# Designing a nanobody against photoactive yellow protein

The target is photoactive yellow protein from Bacteroidota.

Target sequence: MAKTLNFSEQDAFRVLDDAPEVVLDQADFGIIKMTRKGEVMHYNPYESALAGIAPQDALGKNFFTQIAPCTNNFMVAARFMQEEEPVDETIPYVFTYKMTPTKVTLRLLAPRGEDHVYLLVKKE

Starting nanobody, numbered sequentially along the chain: QVQLQESGGGLVQPGGSLRLSCAASGTLIINSVMGWYRQAPGKERELVASIYVNDYKNYAESVEGRFTISRDNVKNTLYLQMNSLKPEDTAMYYCRDLIDDSWGQGTQVTVSS

Here is the predicted structure of the unmutated complex.
């Protein structure tokens, strides 16, 4: 039986971090792994299909300024860039996929002391 | 509860300009994603423009370069400046808070020679 990732996983950062990439790629929600400053390290097929951006084209690009400029603000990007407080926050938001506003639920995962972060995106 | 009130619509000749306003209450528009939609008779409501908290803006291809979305966070008011208006811009225009999923009542824009 294939392992299924849960968007609402209580210990999500550890679970995602321990998961093989093939498991991330089978998730039914968007998963973006990136540096705190937004350099994309992994961009799963679910998010790729919604945004119309191939995973390999997203790698190494800045998520906040190049992939999803709608996130370059105090609600999303700033939460990842600060290191004073650990972040595990779930917020309603709107992404623009292919010029279409789409309501999403975002989960921001940036624990203290880690060199990378996750953004999870669940389409409503 | 969020309330949105549009104004500024009217009758204008092709090539003319109008500025729509949307006064918001029950929320601060700086904390949300705001948009303008329009619906022409017999057509589906379509997105015209949206503005994010960081002033990131999106425009429908049909209006890009002619329309400008903006806001005044002090007055808690969203705007749509419409220039070089064409008959195909004739529609009821609606303000929307996209996060709260709230709509205004609409204001009619008619472009006719």
């Amino acid at each position: 039986m294939a392992k299924t990732l849960n968007f609402s996983e209580q210990d999500a950062f550890r679970v995602l971090d321990d998961a093989p990439e093939v498991v991330l790629d089978q998730a039914d929600f968007g998963i973006i792994k990136m540096t705190r400053k937004g350099e994309v390290m992994h961009y799963n097929p679910y998010e790729s299909a919604l945004a119309g951006i191939a995973p390999q084209d997203a790698l190494g690009k800045n998520f906040f300024t190049q992939i999803a400029p709608c996130t370059n603000n105090f609600m999303v990007a700033a939460r990842f860039m600060q290191e004073e407080e650990p972040v595990d926050e779930t917020i309603p938001y709107v992404f623009t996929y292919k010029m279409t506003p789409t309501k999403v639920t975002l989960r921001l995962l940036a624990p203290r002391g880690e060199d990378h972060v996750y953004l999870l995106v669940k389409k409503e | 509860q969020v309330q949105l009130q549009e104004s500024g619509g009217g009758l204008v000749q092709p090539g003319g300009s109008l500025r729509l306003s949307c006064a918001a209450s029950g929320t601060l528009i700086i904390n949300s994603v705001m948009g303008w939609y329009r619906q022409a008779p017999g057509k589906e409501r379509e997105l015209v423009a949206s503005i994010y908290v960081n002033d990131y803006k999106n425009y429908a291809e049909s209006v890009e370069g002619r329309f400008t979305i903006s806001r005044d966070n002090v007055k808690n008011t969203l705007y749509l400046q419409m220039n070089s208006l064409k008959p195909e811009d004739t529609a009821m225009y609606y303000c929307r808070d996209l996060i709260d999923d709230s709509w205004g009542q609409g204001t009619q824009v008619t472009v006719s020679s």

Every structure and binding outcome here is a computed prediction, not a measurement.

## Candidate 1

Would swapping the binder's leucine 98 to glycine make it bind less well than the running best, here the starting design?

Result: Yes, less well, the prediction says. Leu98 in CDR3 rests against the target's Val94 and Pro101. Glycine probably leaves this nonpolar patch uncovered, and no reliable pose emerges. The swap is dropped.

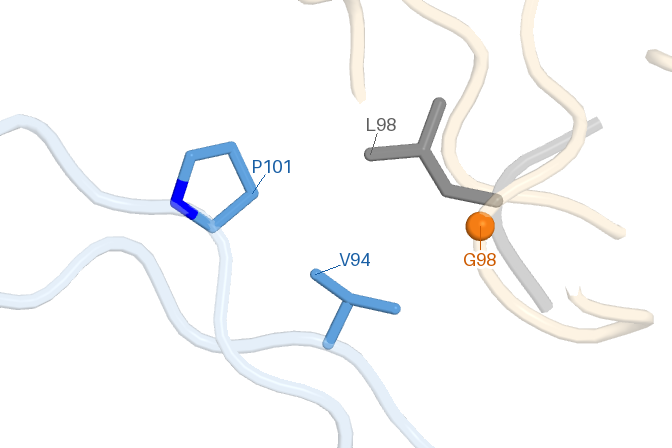
Leucine 98 to glycine near Val94 and Pro101, with the old side chain gray, the new residue orange and target residues blue. The close-ups each come from a single predicted structure, whose polar contacts are dashed; the description keeps to bonds found in a majority of the models.

## Candidate 2

Is binding preserved when the binder's tyrosine 56 goes to histidine?

Result: No, predicted binding is reduced. Tyr56 in CDR2 lies against the target's helical Pro69 and Cys70. The smaller, more polar histidine may cover them poorly, though the pose is too uncertain to tell.

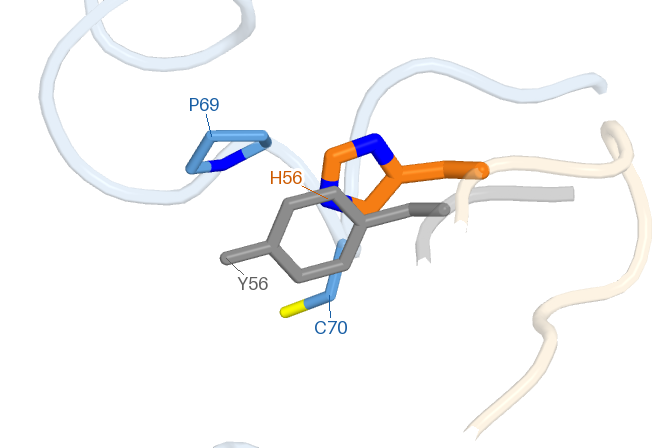
Tyrosine 56 to histidine beside the target's Pro69 and Cys70.

## Candidate 3

In which direction do tyrosine 52 to lysine and asparagine 54 to glycine, both in CDR2, push binding?

Result: Downward, by prediction. The binder's Tyr52 contacts the target's Cys70 and Tyr93, and hydrogen-bonds to Thr96 and the backbone of Val94 and Thr96. Its Asn54 bonds to the backbone of the target's Pro69 and Asn72. The candidate has no dependable pose, and either swap could be responsible.

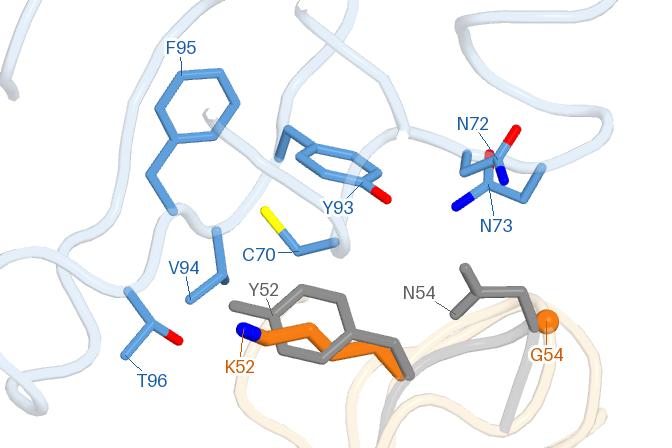
Tyrosine 52 to lysine and asparagine 54 to glycine, overlaid on the earlier pose near the target's Cys70, Asn72 and Thr96.

## Candidate 4

Is the candidate with tyrosine 52 to phenylalanine and asparagine 54 to serine predicted to be the better binder?

Result: No, predicted worse. These gentler swaps keep a ring at binder position 52 and a polar group at 54, yet the pose is again uncertain. The tyrosine's hydroxyl, the asparagine's longer reach, or both may be needed.

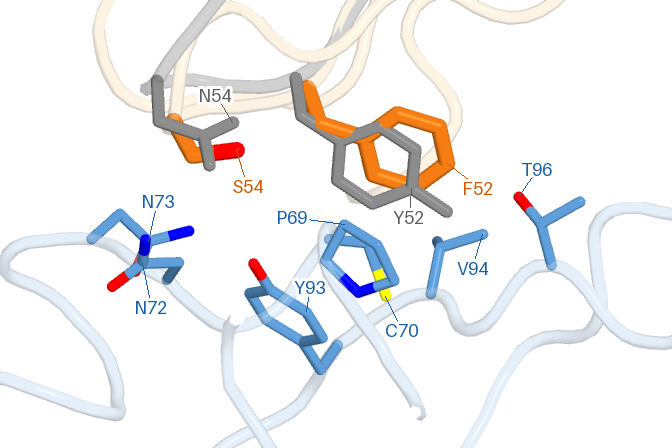
Tyrosine 52 to phenylalanine and asparagine 54 to serine, overlaid on the earlier pose near the target's Pro69, Asn72 and Thr96.

## Candidate 5

If built, would a candidate with asparagine 31 to aspartate beat the running best at binding?

Result: Most likely, yes; it is predicted better. Either side chain at this CDR1 position only grazes the target's Phe74 and Met75. The swap adds negative charge with little change in shape, and the contacts do not explain the gain. This becomes the running best.

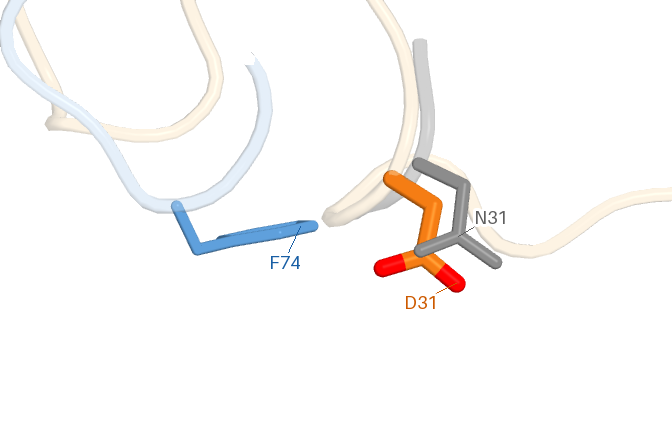
Asparagine 31 to aspartate near the target's Phe74.

## Candidate 6

Would swapping the binder's tyrosine 59 to glutamine weaken binding relative to the running best?

Result: Yes, weaker binding is expected. Tyr59 in CDR2 only brushes the target's Met99, yet without it the binder cannot be placed reliably. The ring may support the binder's own structure.

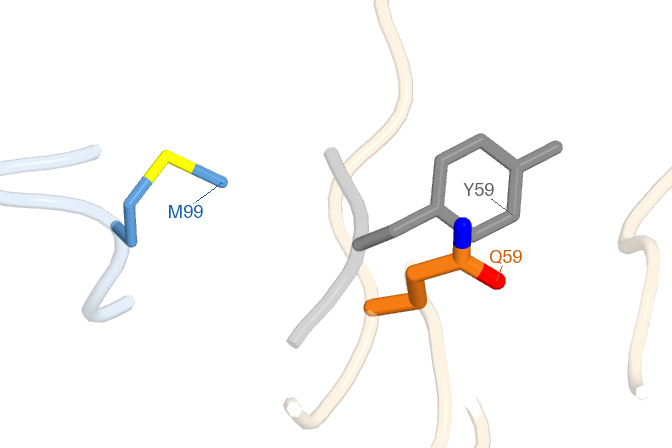
Tyrosine 59 to glutamine near the target's Met99.

## Candidate 7

Is binding preserved with asparagine 54 to leucine and leucine 98 to tyrosine?

Result: No, predicted binding is greatly reduced. Leucine at binder position 54 has no amide to bond with the backbone of the target's Pro69 and Asn72, while tyrosine at 98 may crowd the target's Val94 and Pro101. No convincing pose is found, and the effects cannot be separated.

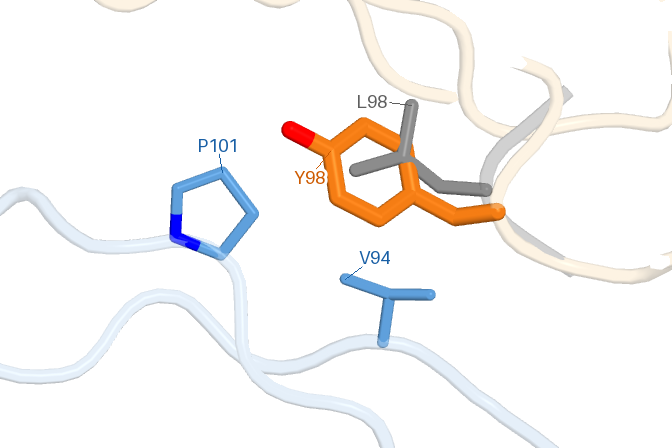
Leucine 98 to tyrosine beside the target's Val94 and Pro101.

## Candidate 8

Which way do aspartate 31 to methionine and tyrosine 52 to leucine push binding?

Result: Steeply downward, in the prediction. The binder's Asp31 is peripheral, whereas its Tyr52 combines packing with hydrogen bonds to the target's Val94 and Thr96. Leucine offers neither ring nor hydroxyl, making it the likelier cause, but the swaps come together and yield no trustworthy pose.

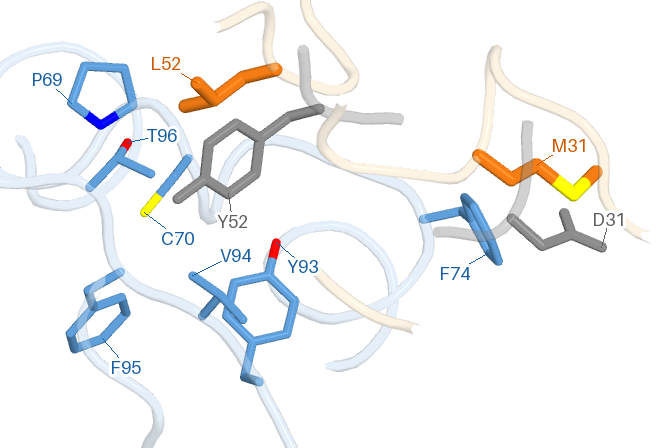
Tyrosine 52 to leucine and aspartate 31 to methionine, with the target's Cys70, Phe74, Tyr93 and Thr96.

## Candidate 9

Is the candidate with isoleucine 30 to aspartate predicted to be the better binder?

Result: No, predicted comparable. Ile30 in CDR1 has no consistent contact with the target, and aspartate merely skims the target's Phe74. This rim position seems to tolerate very different chemistry. The running best keeps Ile30.

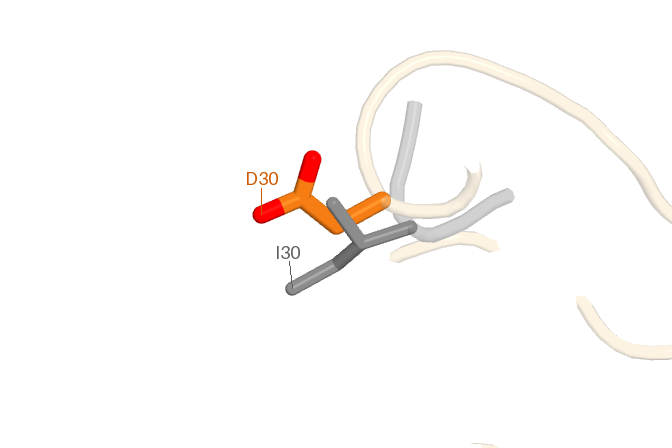
Isoleucine 30 to aspartate, with no target residue close enough to draw.

## Candidate 10

Would a candidate with asparagine 58 to valine, once built, outbind the running best?

Result: Probably not; it is predicted to fall short. Asn58 in CDR2 currently leans on the target's Met99. Valine touches Thr96 as well, but the binder's framework residue Leu47 loses contact with Met99. A branched, nonpolar side chain may fit this loop awkwardly.

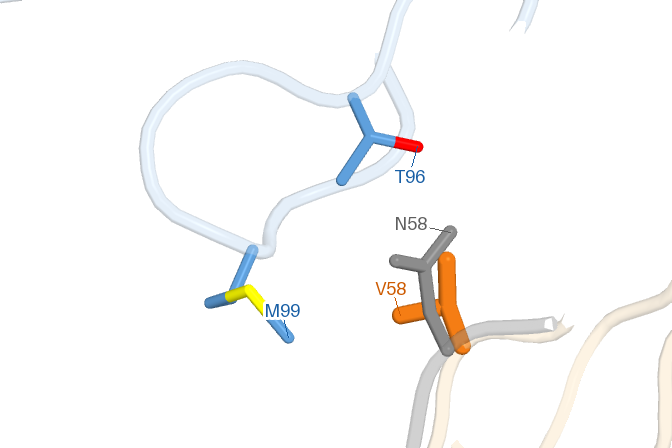
Asparagine 58 to valine beside the target's Thr96 and Met99.

## Candidate 11

Would the candidate with valine 53 to proline bind less well than the running best?

Result: No, it is predicted to bind far better. Val53 in CDR2 meets the target's Asn73, Phe74 and Met75. Proline gives up Met75 but keeps the others, and the binder's Asp31 now settles against Phe74. Proline's compact, rigid ring may hold CDR2 in a shape that suits this loop. The new running best carries Asp31 and Pro53.

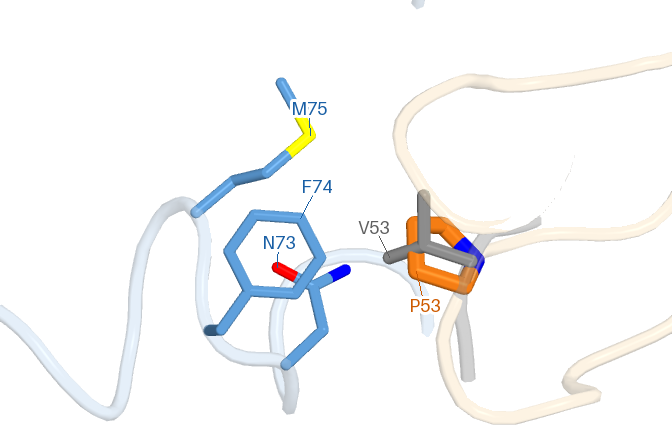
Valine 53 to proline beside the target's Asn73, Phe74 and Met75.

## Candidate 12

Does binding survive tyrosine 56 to serine together with tyrosine 59 to tryptophan?

Result: No, predicted binding drops sharply. The binder's Ser56 hardly reaches the target's Pro69 and loses Cys70, and its Asn54 slips off the target's Asn73. Trp59, like the tyrosine it replaces, only grazes the target's Met99. Lost coverage of the helix is a plausible cause, though tryptophan may contribute.

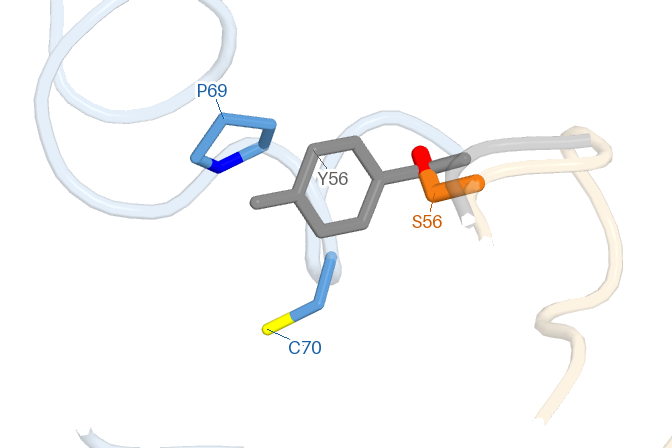
Tyrosine 56 to serine beside the target's Pro69 and Cys70.

## Candidate 13

In which direction do isoleucine 30 to aspartate and aspartate 31 to asparagine push binding?

Result: Upward, by prediction. Both CDR1 positions keep their contact with the target's Phe74, faint at 30 and firmer at 31. Elsewhere, the binder's Ser50 comes to rest on the target's Thr96, and its Asn58 gains packing and a backbone hydrogen bond with the target's Tyr97.

Earlier, before Pro53, aspartate at 30 made little difference and aspartate beat asparagine at 31. Context seems to matter, and neither swap can take sole credit. The running best now carries Asp30, Asn31 and Pro53.

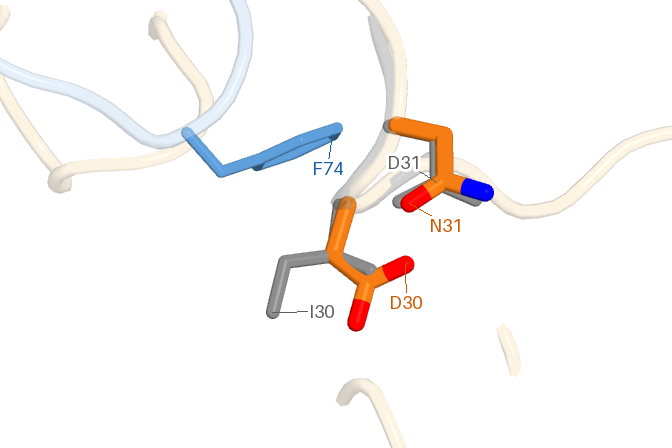
Isoleucine 30 to aspartate and aspartate 31 to asparagine near the target's Phe74.

## Candidate 14

Is the candidate with tyrosine 52 to proline predicted to be the better binder?

Result: No, predicted far worse. This swap tests the binder's Tyr52 alone, and no credible pose remains. Proline probably cannot span the target's Cys70 and Tyr93 or replace the hydrogen bonds to Val94 and Thr96, and it may also distort CDR2.

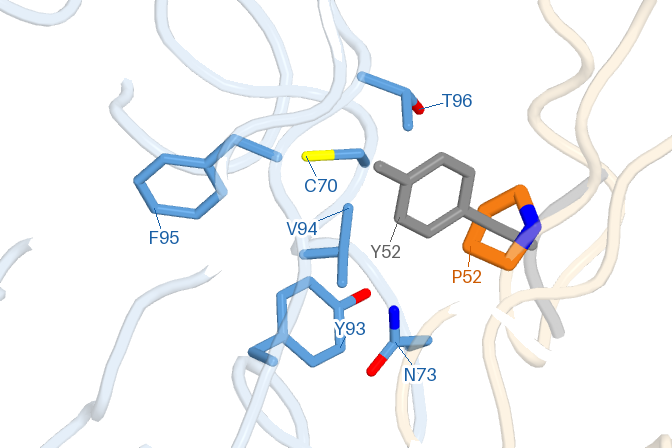
Tyrosine 52 to proline among the target's Cys70, Tyr93, Val94 and Thr96.

## Candidate 15

Assuming a candidate with asparagine 58 to serine were built, would it beat the running best?

Result: Probably not; it is predicted to fall far short. Serine still hydrogen-bonds to the target's Thr96 but appears too short to reach Tyr97. The binder's Ser50 also loses its packing on Thr96, and its Tyr52 loses a hydrogen bond there. Polarity alone seems insufficient.

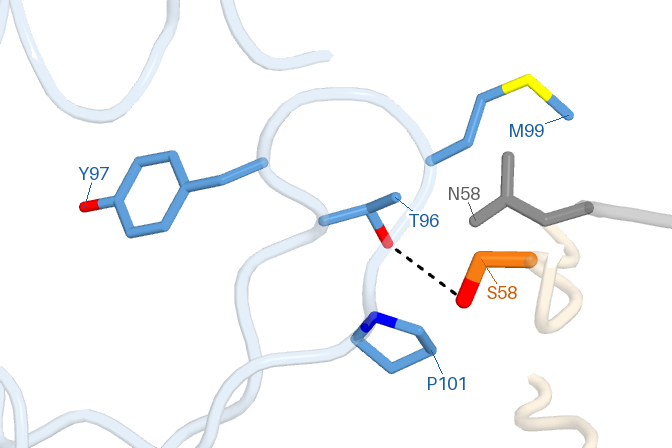
Asparagine 58 to serine near the target's Thr96 and Tyr97.

## Candidate 16

Would swapping the binder's proline 53 to histidine leave it binding less well than the running best?

Result: Yes, far less well, according to the prediction. Pro53 nestles against the target's Asn73 and Phe74, whereas histidine gives no reliable pose. Since valine also fits here, the site probably prefers a compact, nonpolar side chain.

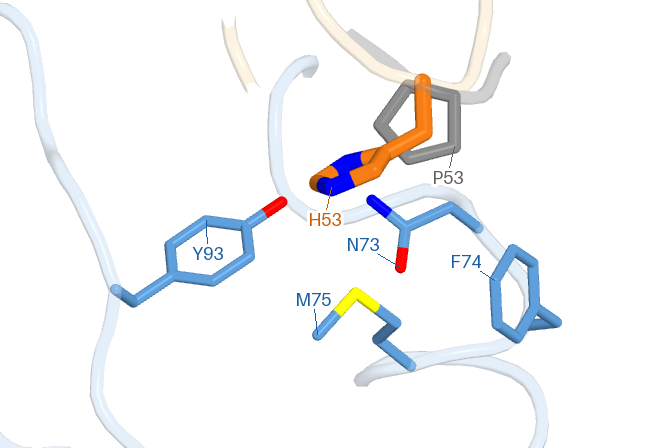
Proline 53 to histidine beside the target's Asn73, Phe74 and Met75.

## Candidate 17

Is binding preserved when the binder's tyrosine 59 goes to proline?

Result: No, predicted binding is much reduced. The faint contact with the target's Met99 persists, but the binder's Val33 loses the target's Val94, and its Leu47 loses Thr96 and Met99. As with glutamine, this suggests that Tyr59 helps hold other binder residues in place.

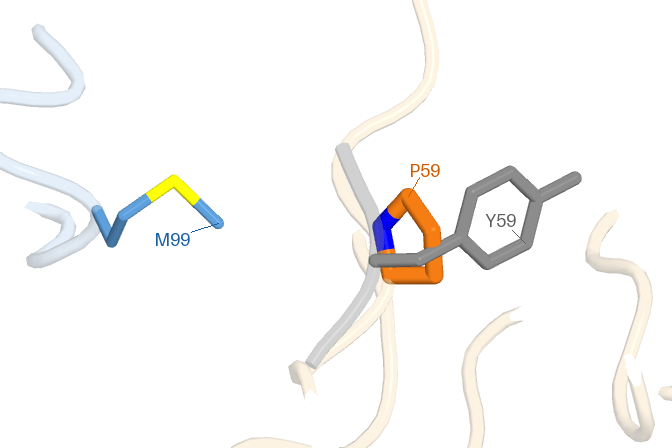
Tyrosine 59 to proline near the target's Met99.

## Candidate 18

Which way does swapping the binder's tyrosine 56 to isoleucine push binding?

Result: Downward, in the prediction. Isoleucine still lies against the target's Pro69 and Cys70, but the binder's Asn58 loses its bond to the target's Tyr97 backbone. Alongside histidine and serine, this suggests that tyrosine's broad ring seats this part of CDR2 best.

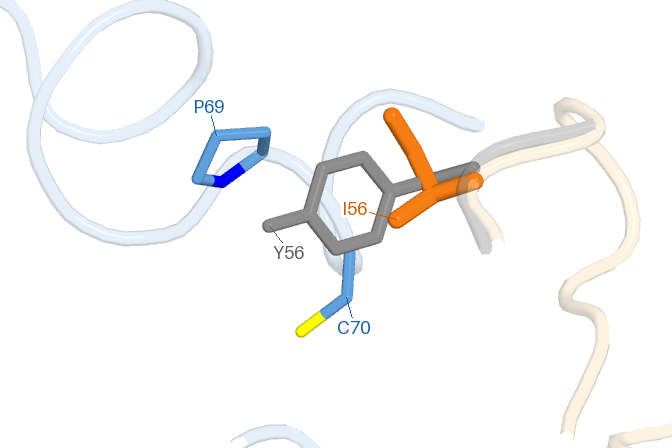
Tyrosine 56 to isoleucine against the target's Pro69 and Cys70.

## Candidate 19

Is the candidate with asparagine 58 to leucine predicted to be the better binder?

Result: No, predicted far worse. Leucine, similar in size, touches the target's Thr96 and Met99 but loses the hydrogen bonds to Thr96 and Tyr97. The binder's Leu47 and Ser50 also come away from Thr96. Taken with valine and serine, this points to a need for both reach and polarity.

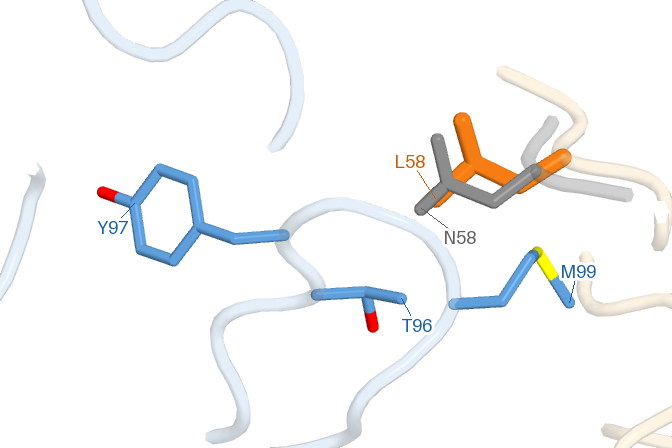
Asparagine 58 to leucine near the target's Thr96, Tyr97 and Met99.

## The final design and what the target wants

The overall best is candidate 13, which differs from the start by isoleucine 30 to aspartate and valine 53 to proline. It is predicted to bind far better than the start, with a confidently modelled interface.

Final sequence: QVQLQESGGGLVQPGGSLRLSCAASGTLIDNSVMGWYRQAPGKERELVASIYPNDYKNYAESVEGRFTISRDNVKNTLYLQMNSLKPEDTAMYYCRDLIDDSWGQGTQVTVSS

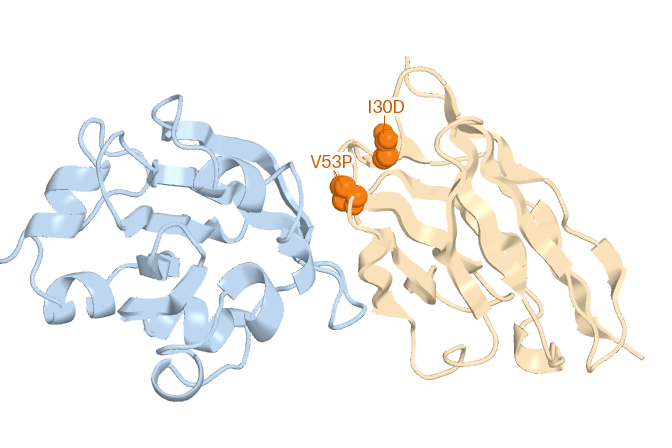
The final complex, with the target pale blue, the binder pale orange and the side chains that differ from the start as orange spheres.

The predictions favor an interface carried by the binder's CDR2. They prefer tyrosine at 52 to cover the target's Cys70 and Tyr93 while hydrogen-bonding to Val94 and Thr96, compact proline at 53 against Asn73 and Phe74, and tyrosine at 56 over Pro69 and Cys70. They favor asparagine at 58 for the target's Thr96 and Tyr97. Asparagine at 54 bonds to the backbone of the target's Pro69 and Asn72 and looks worth keeping, though it is never swapped alone.

Around this core, the predictions favor leucine at binder position 98 against the target's Val94 and Pro101, and tyrosine at 59, probably for support. The binder's Val33, Leu47, Ser50 and Ile99 add contacts but are untested. CDR1 positions 30 and 31, near the target's Phe74, leave room for small polar or acidic residues, depending on context. The changes to avoid, by prediction, are replacing the CDR2 tyrosines, adding polar bulk at 53, shortening the side chain or making it nonpolar at 58, and removing it at 98.